The target is a response regulator from Micrococcales.

Target sequence: MRRHALRSAVVIEDDDGIRALISAVLERAGLSVIEAANGHDGIEAVHGSDPEIVTVDIRMPGIDGFETTRRIREISDAVVIVLSARAADADEVESLRAGADVYVQKPFRPRELGALIDERLRERA

Starting nanobody, numbered sequentially along the chain: QVQLQESGGGLVQPGGSLRLSCAASGFTLSNYLMSWVRQAPGEGREWVSTIDVDDDETYYADSVEGRFTIARDNVKNTLYLLMDSLKSDDTAVYYCARFDYFDSSAVFYYWGQGTQVTVSS

Predicted complex (target, then binder):
């Protein structure tokens, strides 16, 4: 871990309530959270903050989460967690091909997402 | 039919306390993520707190953490928000919401009618 870098996360989610809840989970894990309501703002936030964790919702207006993930992977080695409303085999495969590290089906439990995040942070330590 | 009915709002002085209640019918509260959301005049809805399905974890917005407590009584099928150290910025209509994220656009799919909290000296 770099001495002067804050441990940060970017949450990319168009729904205000889900975005706030995911942010609270990440904050409990000790991360400073930058929120983005769309893929373009999310990519900018990743570039500007060099985060440890990025969460990306697949179904967003504008550029979708697959394209968002591809662009993020071009500029970052962060742990990218993709969230999808459905467990579709094609969505999981496409997420991994786009550069996601983890695919999480909605509905997710905040506790389980938190545990996943804690595990990935320990692995990077 | 899913119904949520909030109550317990009112006028309080800064530093005061209130307990909001949300009676649920048509579903079992403990099977769902349940949330409190508030809306101040002229503003969008702001997430306040969520309780996980097994009462294992509670989550709070930064603006209310340490002052508010979300709780559930599964026997009465009722959600609570215990509010302490109230500030004028807490003035809002408070809604109980069933957290449904089958589709991201359906988050907070079921809402109650809301209960007004006014914090004024």
């Amino acid at each position: 871990m770099r001495r002067h870098a804050l441990r940060s996360a970017v949450v990319i989610e168009d729904d205000d309530g889900i975005r706030a809840l995911i942010s609270a989970v990440l904050e409990r894990a000790g991360l400073s959270v930058i929120e983005a309501a769309n893929g373009h703002d999310g990519i900018e936030a990743v570039h500007g903050s060099d985060p440890e964790i990025v969460t990306v919702d697949i179904r967003m207006p504008g550029i979708d989460g697959f394209e968002t993930t591809r662009r993020i992977r071009e500029i970052s080695d962060a742990v990218v967690i993709v969230l999808s409303a459905r467990a579709a085999d094609a969505d999981e495969v496409e997420s991994l091909r786009a550069g996601a590290d983890v695919y999480v089906q909605k509905p997710f439990r905040p506790r389980e997402l938190g545990a996943l995040i804690d595990e990935r942070l320990r692995e990077r330590a | 039919q899913v119904q949520l009915q909030e109550s317990g709002g009112g006028l309080v002085q800064p530093g005061g306390s209130l307990r909001l209640s949300c009676a649920a019918s048509g579903f079992t509260l403990s099977n769902y993520l349940m949330s409190w959301v508030r809306q101040a005049p002229g503003e969008g809805r702001e997430w306040v707190s969520t309780i996980d399905v097994d009462d294992d974890e509670t989550y709070y917005a930064d603006s209310v953490e340490g002052r508010f407590t979300i709780a559930r009584d599964n026997v009465k099928n009722t959600l609570y928000l215990l509010m302490d150290s109230l500030k004028s910025d807490d003035t809002a209509v408070y809604y109980c919401a069933r957290f449904d994220y089958f589709d991201s656009s359906a988050v907070f799919y079921y809402w109650g009618q809301g209960t007004q909290v006014t914090v004024s000296s």

Every structure and binding outcome here comes from prediction, and nothing has been measured.

On this prediction, mutating the binder's glutamate 57 to aspartate would make binding stronger. Either side chain at this CDR2 position forms a salt bridge with target Arg28 and rests against Arg111, so the contacts alone do not explain the gain. Asp57 enters the parent sequence, the best design so far, on which each new step builds.

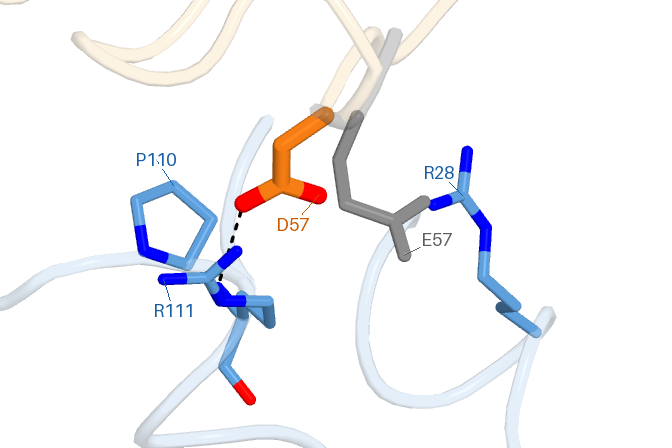
Glutamate 57 to aspartate, with the old side chain gray, the new one orange, and target Arg28, Pro110 and Arg111 blue. Throughout, dashed lines are the polar contacts of just the one model drawn; the discussion ignores those that don't recur across predictions.

Introducing threonine 50 to glutamate and tyrosine 109 to asparagine is predicted to lower binding sharply. In the parent, CDR2 Thr50 touches target Leu21, and CDR3 Tyr109 hydrogen-bonds to target Asp15. The mutant cannot be placed reliably on the target. A charge beside leucine is a plausible cost, but the two mutations are not separated, and neither is kept.

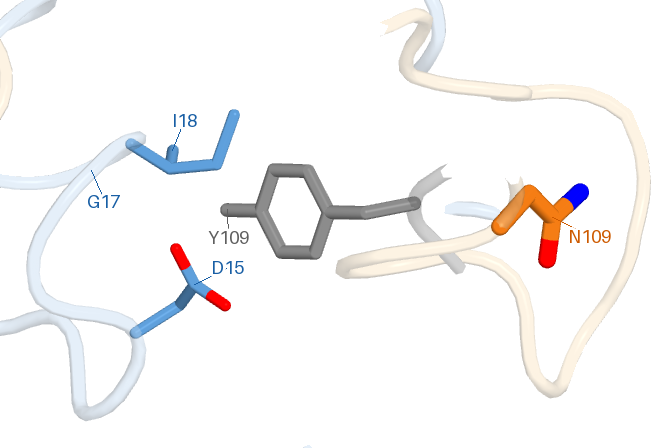
Tyrosine 109 to asparagine, overlaid on the parent's pose near target Asp15, Gly17 and Ile18.

The aspartate 52 to methionine mutant looks, in the model, like a large step backward. Asp52 in CDR2 pairs with target Arg109 and touches Pro110. Neutral methionine cannot make that salt bridge, which may be why no dependable complex emerges. Asp52 stays.

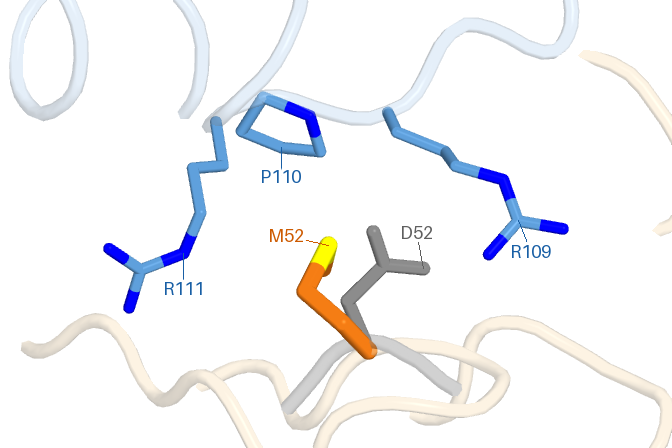
Aspartate 52 to methionine beside target Arg109, Pro110 and Arg111.

Per the model, aspartate 52 to leucine probably lowers affinity a great deal. The binding mode is again uncertain, and the parent stands. Leucine branches much as aspartate does, so these two substitutions together suggest that target Arg109 needs a charged or polar partner here.

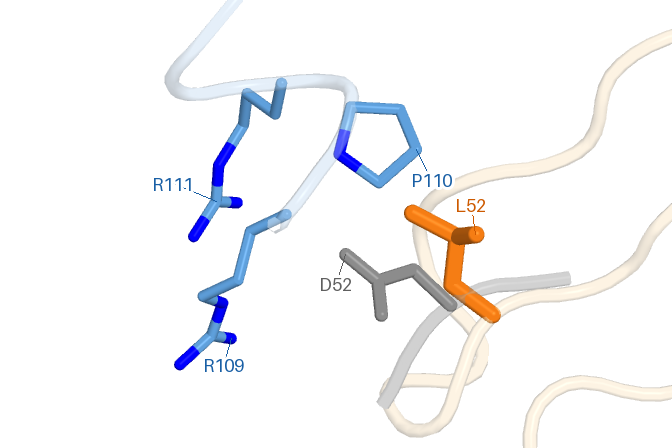
Aspartate 52 to leucine beside target Arg109, Pro110 and Arg111.

Modelling tyrosine 109 to threonine suggests essentially unchanged binding. The shorter side chain gives up the hydrogen bond and packing with target Asp15 and finds no lasting replacement. That contact therefore seems dispensable in this background. With no gain, the parent sequence keeps Tyr109.

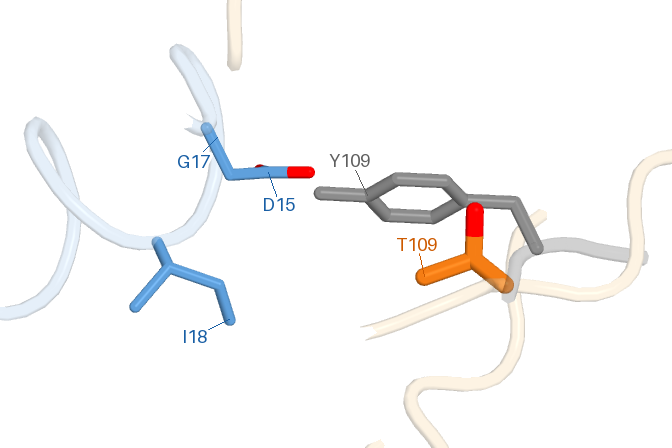
Tyrosine 109 to threonine near target Asp15, Gly17 and Ile18.

On this prediction, combining tyrosine 101 to tryptophan, phenylalanine 102 to glycine, serine 104 to aspartate and serine 105 to glycine would make binding stronger. All lie in CDR3. Where the parent's Tyr101 covers target Lys106 and Pro107, the larger tryptophan also reaches Ile18 and Phe108. Asp104 turns a glancing contact with target Arg59 into a salt bridge. Position 102 has no consistent partner before or after, and position 105 shifts from brushing target Arg59 to brushing Ala85 and Lys106. Wider nonpolar packing and the new charge pair may both help, but the credit belongs to the group, and all four are carried forward.

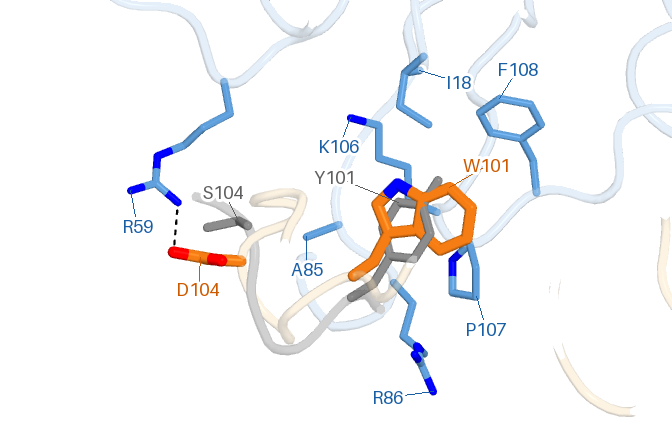
Tyrosine 101 to tryptophan and serine 104 to aspartate, with target residues including Ile18, Arg59, Lys106, Pro107 and Phe108.

Introducing leucine 33 to methionine, threonine 50 to glutamate, aspartate 52 to alanine and aspartate 104 to proline is expected to lower binding severely. The parent's Leu33, in CDR1, and Thr50 meet target Pro110 and Leu21 respectively, while the aspartates pair with target Arg109 and Arg59. The variant has no convincing placement and is dropped. Losing Asp52 could be enough, judging by its single mutants, though the other changes may contribute.

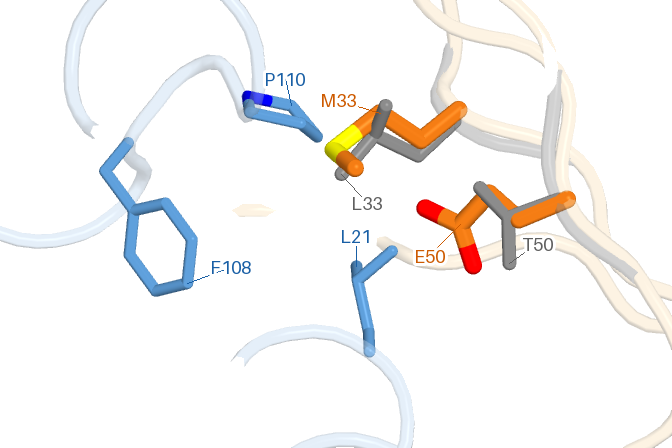
Leucine 33 to methionine and threonine 50 to glutamate, overlaid on the parent's pose near target Leu21, Phe108 and Pro110.

The mutant with valine 53 to isoleucine, aspartate 57 to glycine, valine 107 to leucine and tyrosine 109 to methionine honestly looks like a major setback in predicted binding. Gly57 loses the salt bridges to target Arg28 and Arg111, and Ile53 touches target Arg109 without the former backbone hydrogen bond. Leu107 keeps target Ile18 but trades Asp15 for Lys106, while Met109 only grazes target Asp15 and Gly17. The binder's Trp101 also slips off Ile18. The lost polar contacts probably add up, and the parent is retained.

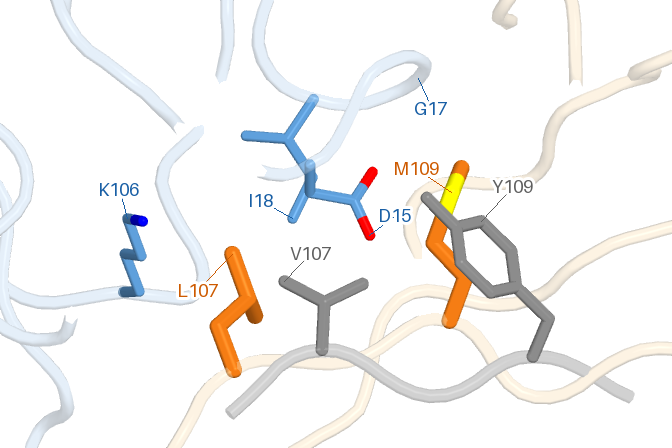
Valine 107 to leucine and tyrosine 109 to methionine near target Asp15, Gly17, Ile18 and Lys106.

Per the model, the set of leucine 33 to phenylalanine, aspartate 54 to tyrosine, aspartate 55 to asparagine and tyrosine 59 to leucine probably lowers affinity greatly. In the parent, CDR2 Tyr59 lies across target Leu21, Ala24, Val25, Arg28 and Pro110, and Leu33 shares that proline. Asp55 pairs with target Arg111, while Asp54 skims target Arg109. Losing a broad ring and a charge pair could explain the result, but the variant gives no trustworthy structure to check. It is set aside.

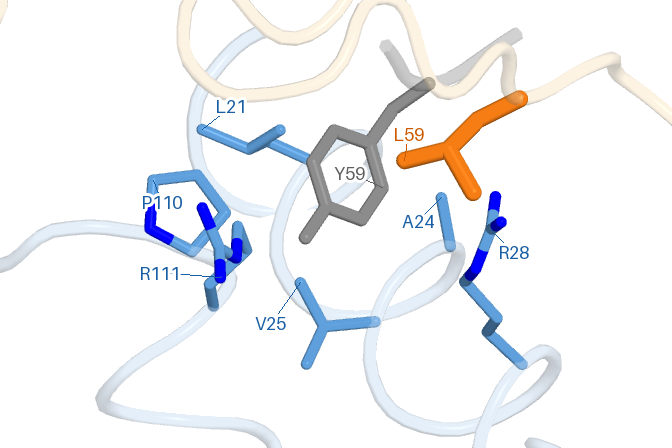
Tyrosine 59 to leucine among target Leu21, Ala24, Val25, Arg28 and Pro110.

Modelling tryptophan 101 to tyrosine with tyrosine 109 to threonine suggests poorer binding. Tyr101 holds target Lys106 and Pro107 and picks up Ala85, but releases Ile18 and Phe108. Thr109 again leaves target Asp15. Elsewhere, binder Asp57 loses its bridge to Arg111, and binder Val107 leaves Ile18. Since Thr109 was tolerated in an earlier parent, losing tryptophan is the likelier cause. Neither mutation is kept.

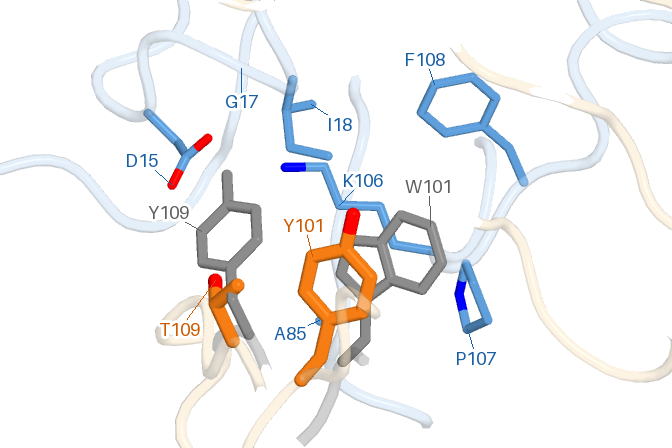
Tryptophan 101 to tyrosine and tyrosine 109 to threonine, with target residues including Asp15, Ile18, Lys106, Pro107 and Phe108.

On this prediction, aspartate 55 to proline, phenylalanine 99 to glycine, aspartate 104 to glycine and alanine 106 to valine would together make binding much weaker. They remove the acids paired with target Arg111 and Arg59 and the CDR3 ring against target Ile18. The parent's Ala106 has no stable contact. Proline and glycine may also reshape the loops, although the complex is too uncertain to tell. The parent is unchanged.

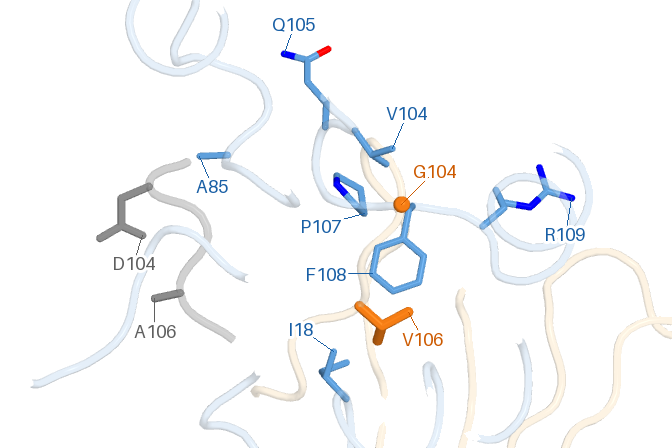
Aspartate 104 to glycine and alanine 106 to valine, overlaid on the parent's pose near target Ile18, Ala85, Pro107 and Phe108.

Introducing tyrosine 59 to glutamine and valine 107 to histidine is predicted to lower binding steeply. Tyr59 normally covers the largely nonpolar patch around target Leu21, and CDR3 Val107 sits against target Asp15 and Ile18. More polar replacements may suit the leucine and isoleucine poorly. No reliable arrangement is found, and the pair is discarded.

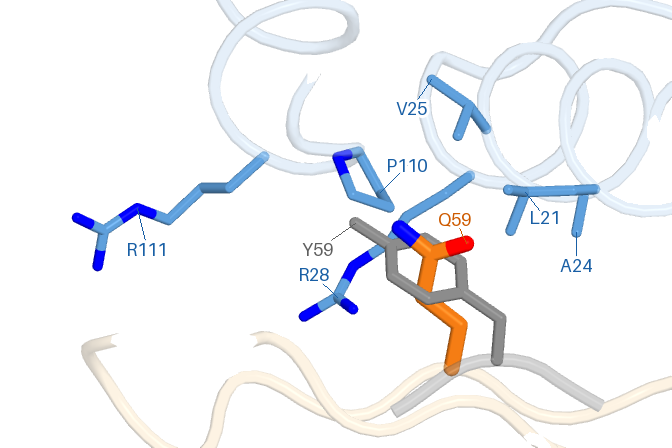
Tyrosine 59 to glutamine among target Leu21, Ala24, Val25, Arg28 and Pro110.

The tyrosine 59 to phenylalanine and glycine 105 to methionine mutant looks like a step backward in computed affinity. Phe59 keeps the same packing partners. Position 105 stays marginal, moving from target Ala85 and Lys106 to Arg59 and Ala85, while binder Val107 loses target Asp15. Either the missing hydroxyl or the loss of glycine's flexibility could be responsible. The parent keeps Tyr59 and Gly105.

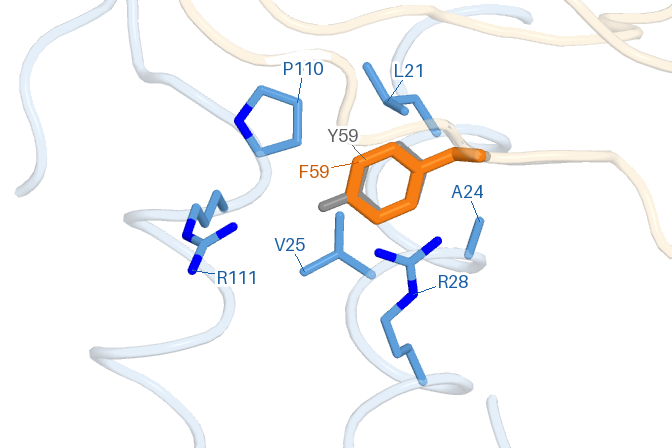
Tyrosine 59 to phenylalanine among target Leu21, Ala24, Val25, Arg28 and Pro110.

Per the model, valine 53 to leucine with phenylalanine 99 to isoleucine probably boosts affinity greatly. In CDR2, Leu53 preserves the backbone hydrogen bond to target Arg109 and adds packing against it. Neighbouring Asp52 now also presses on that arginine and hydrogen-bonds to the backbone of target Arg111. Ile99 meets target Ile18, as phenylalanine did. A snugger CDR2 may explain the gain, though a better fit at Ile18 could share in it. Both mutations join the parent sequence.

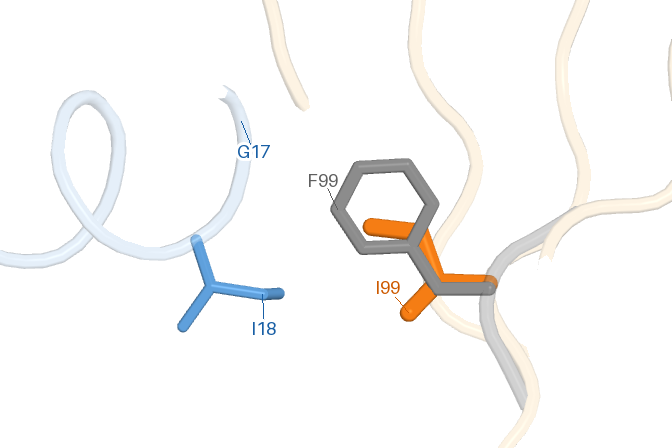
Phenylalanine 99 to isoleucine beside target Gly17 and Ile18.

Modelling aspartate 57 to glutamine with tryptophan 101 to methionine suggests far poorer binding. Neutral Gln57 replaces the salt bridge to target Arg28 with faint contacts to Arg28 and Arg111. Met101 still lies along target Lys106, Pro107 and Phe108 but misses Ile18. Both losses plausibly matter, and neither mutation is adopted.

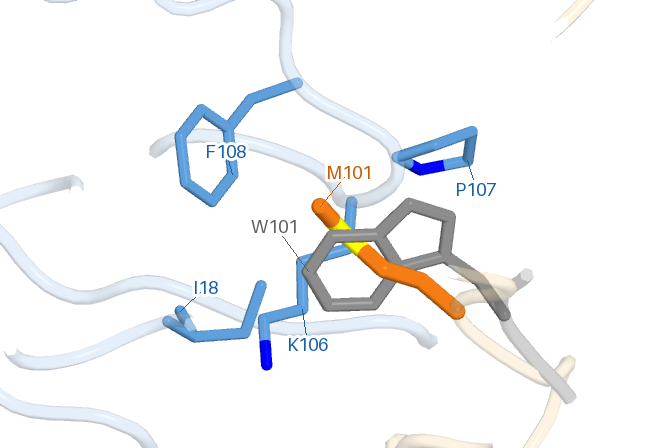
Tryptophan 101 to methionine near target Ile18, Lys106, Pro107 and Phe108.

The best design overall carries Leu53, Asp57, Ile99, Trp101, Gly102, Asp104 and Gly105. It forms a confidently modelled interface and is predicted to bind far better than the start.

Final sequence: QVQLQESGGGLVQPGGSLRLSCAASGFTLSNYLMSWVRQAPGEGREWVSTIDLDDDDTYYADSVEGRFTIARDNVKNTLYLLMDSLKSDDTAVYYCARIDWGDDGAVFYYWGQGTQVTVSS

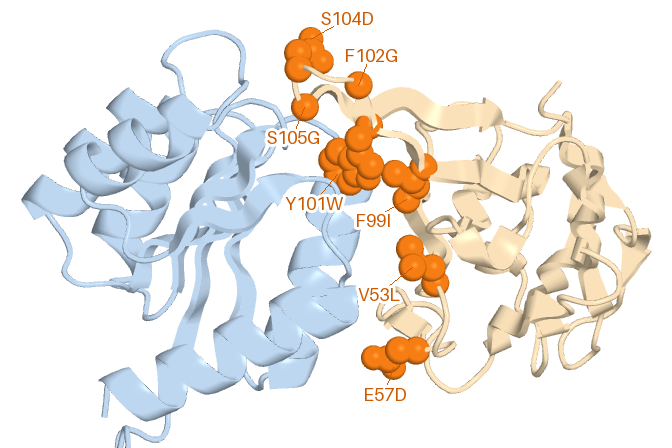
The whole final complex, with the target pale blue, the binder pale orange and side chains that differ from the start as orange spheres.

For this target, the predictions favor nonpolar packing flanked by acids that meet its arginines. In CDR2, that means aspartate at 52 for target Arg109, supported by Leu53, and aspartate at 57 for target Arg28, which also hydrogen-bonds with binder Thr58. Tyrosine is preferred at 59, where it spans the target's Leu21 helix and Pro110 and, in the final model, hydrogen-bonds to the Arg111 backbone. The binder's Leu33, Thr50 and framework Trp47 complete that surface.

In CDR3, the predictions favor nonpolar Ile99 and Val107 around target Ile18, and a broad tryptophan at 101 reaching from Ile18 to the target's Lys106 to Phe108 loop. Gly105 makes a backbone hydrogen bond to target Lys106. Binder Tyr109 appears more negotiable, and the Asp104 salt bridge is absent from the final model. The clearest thing to avoid is a hydrophobic replacement for Asp52. On the less direct evidence of combined mutations, the predictions also disfavor a charge at 50, a neutral residue at 57, replacing Tyr59 and shrinking Trp101.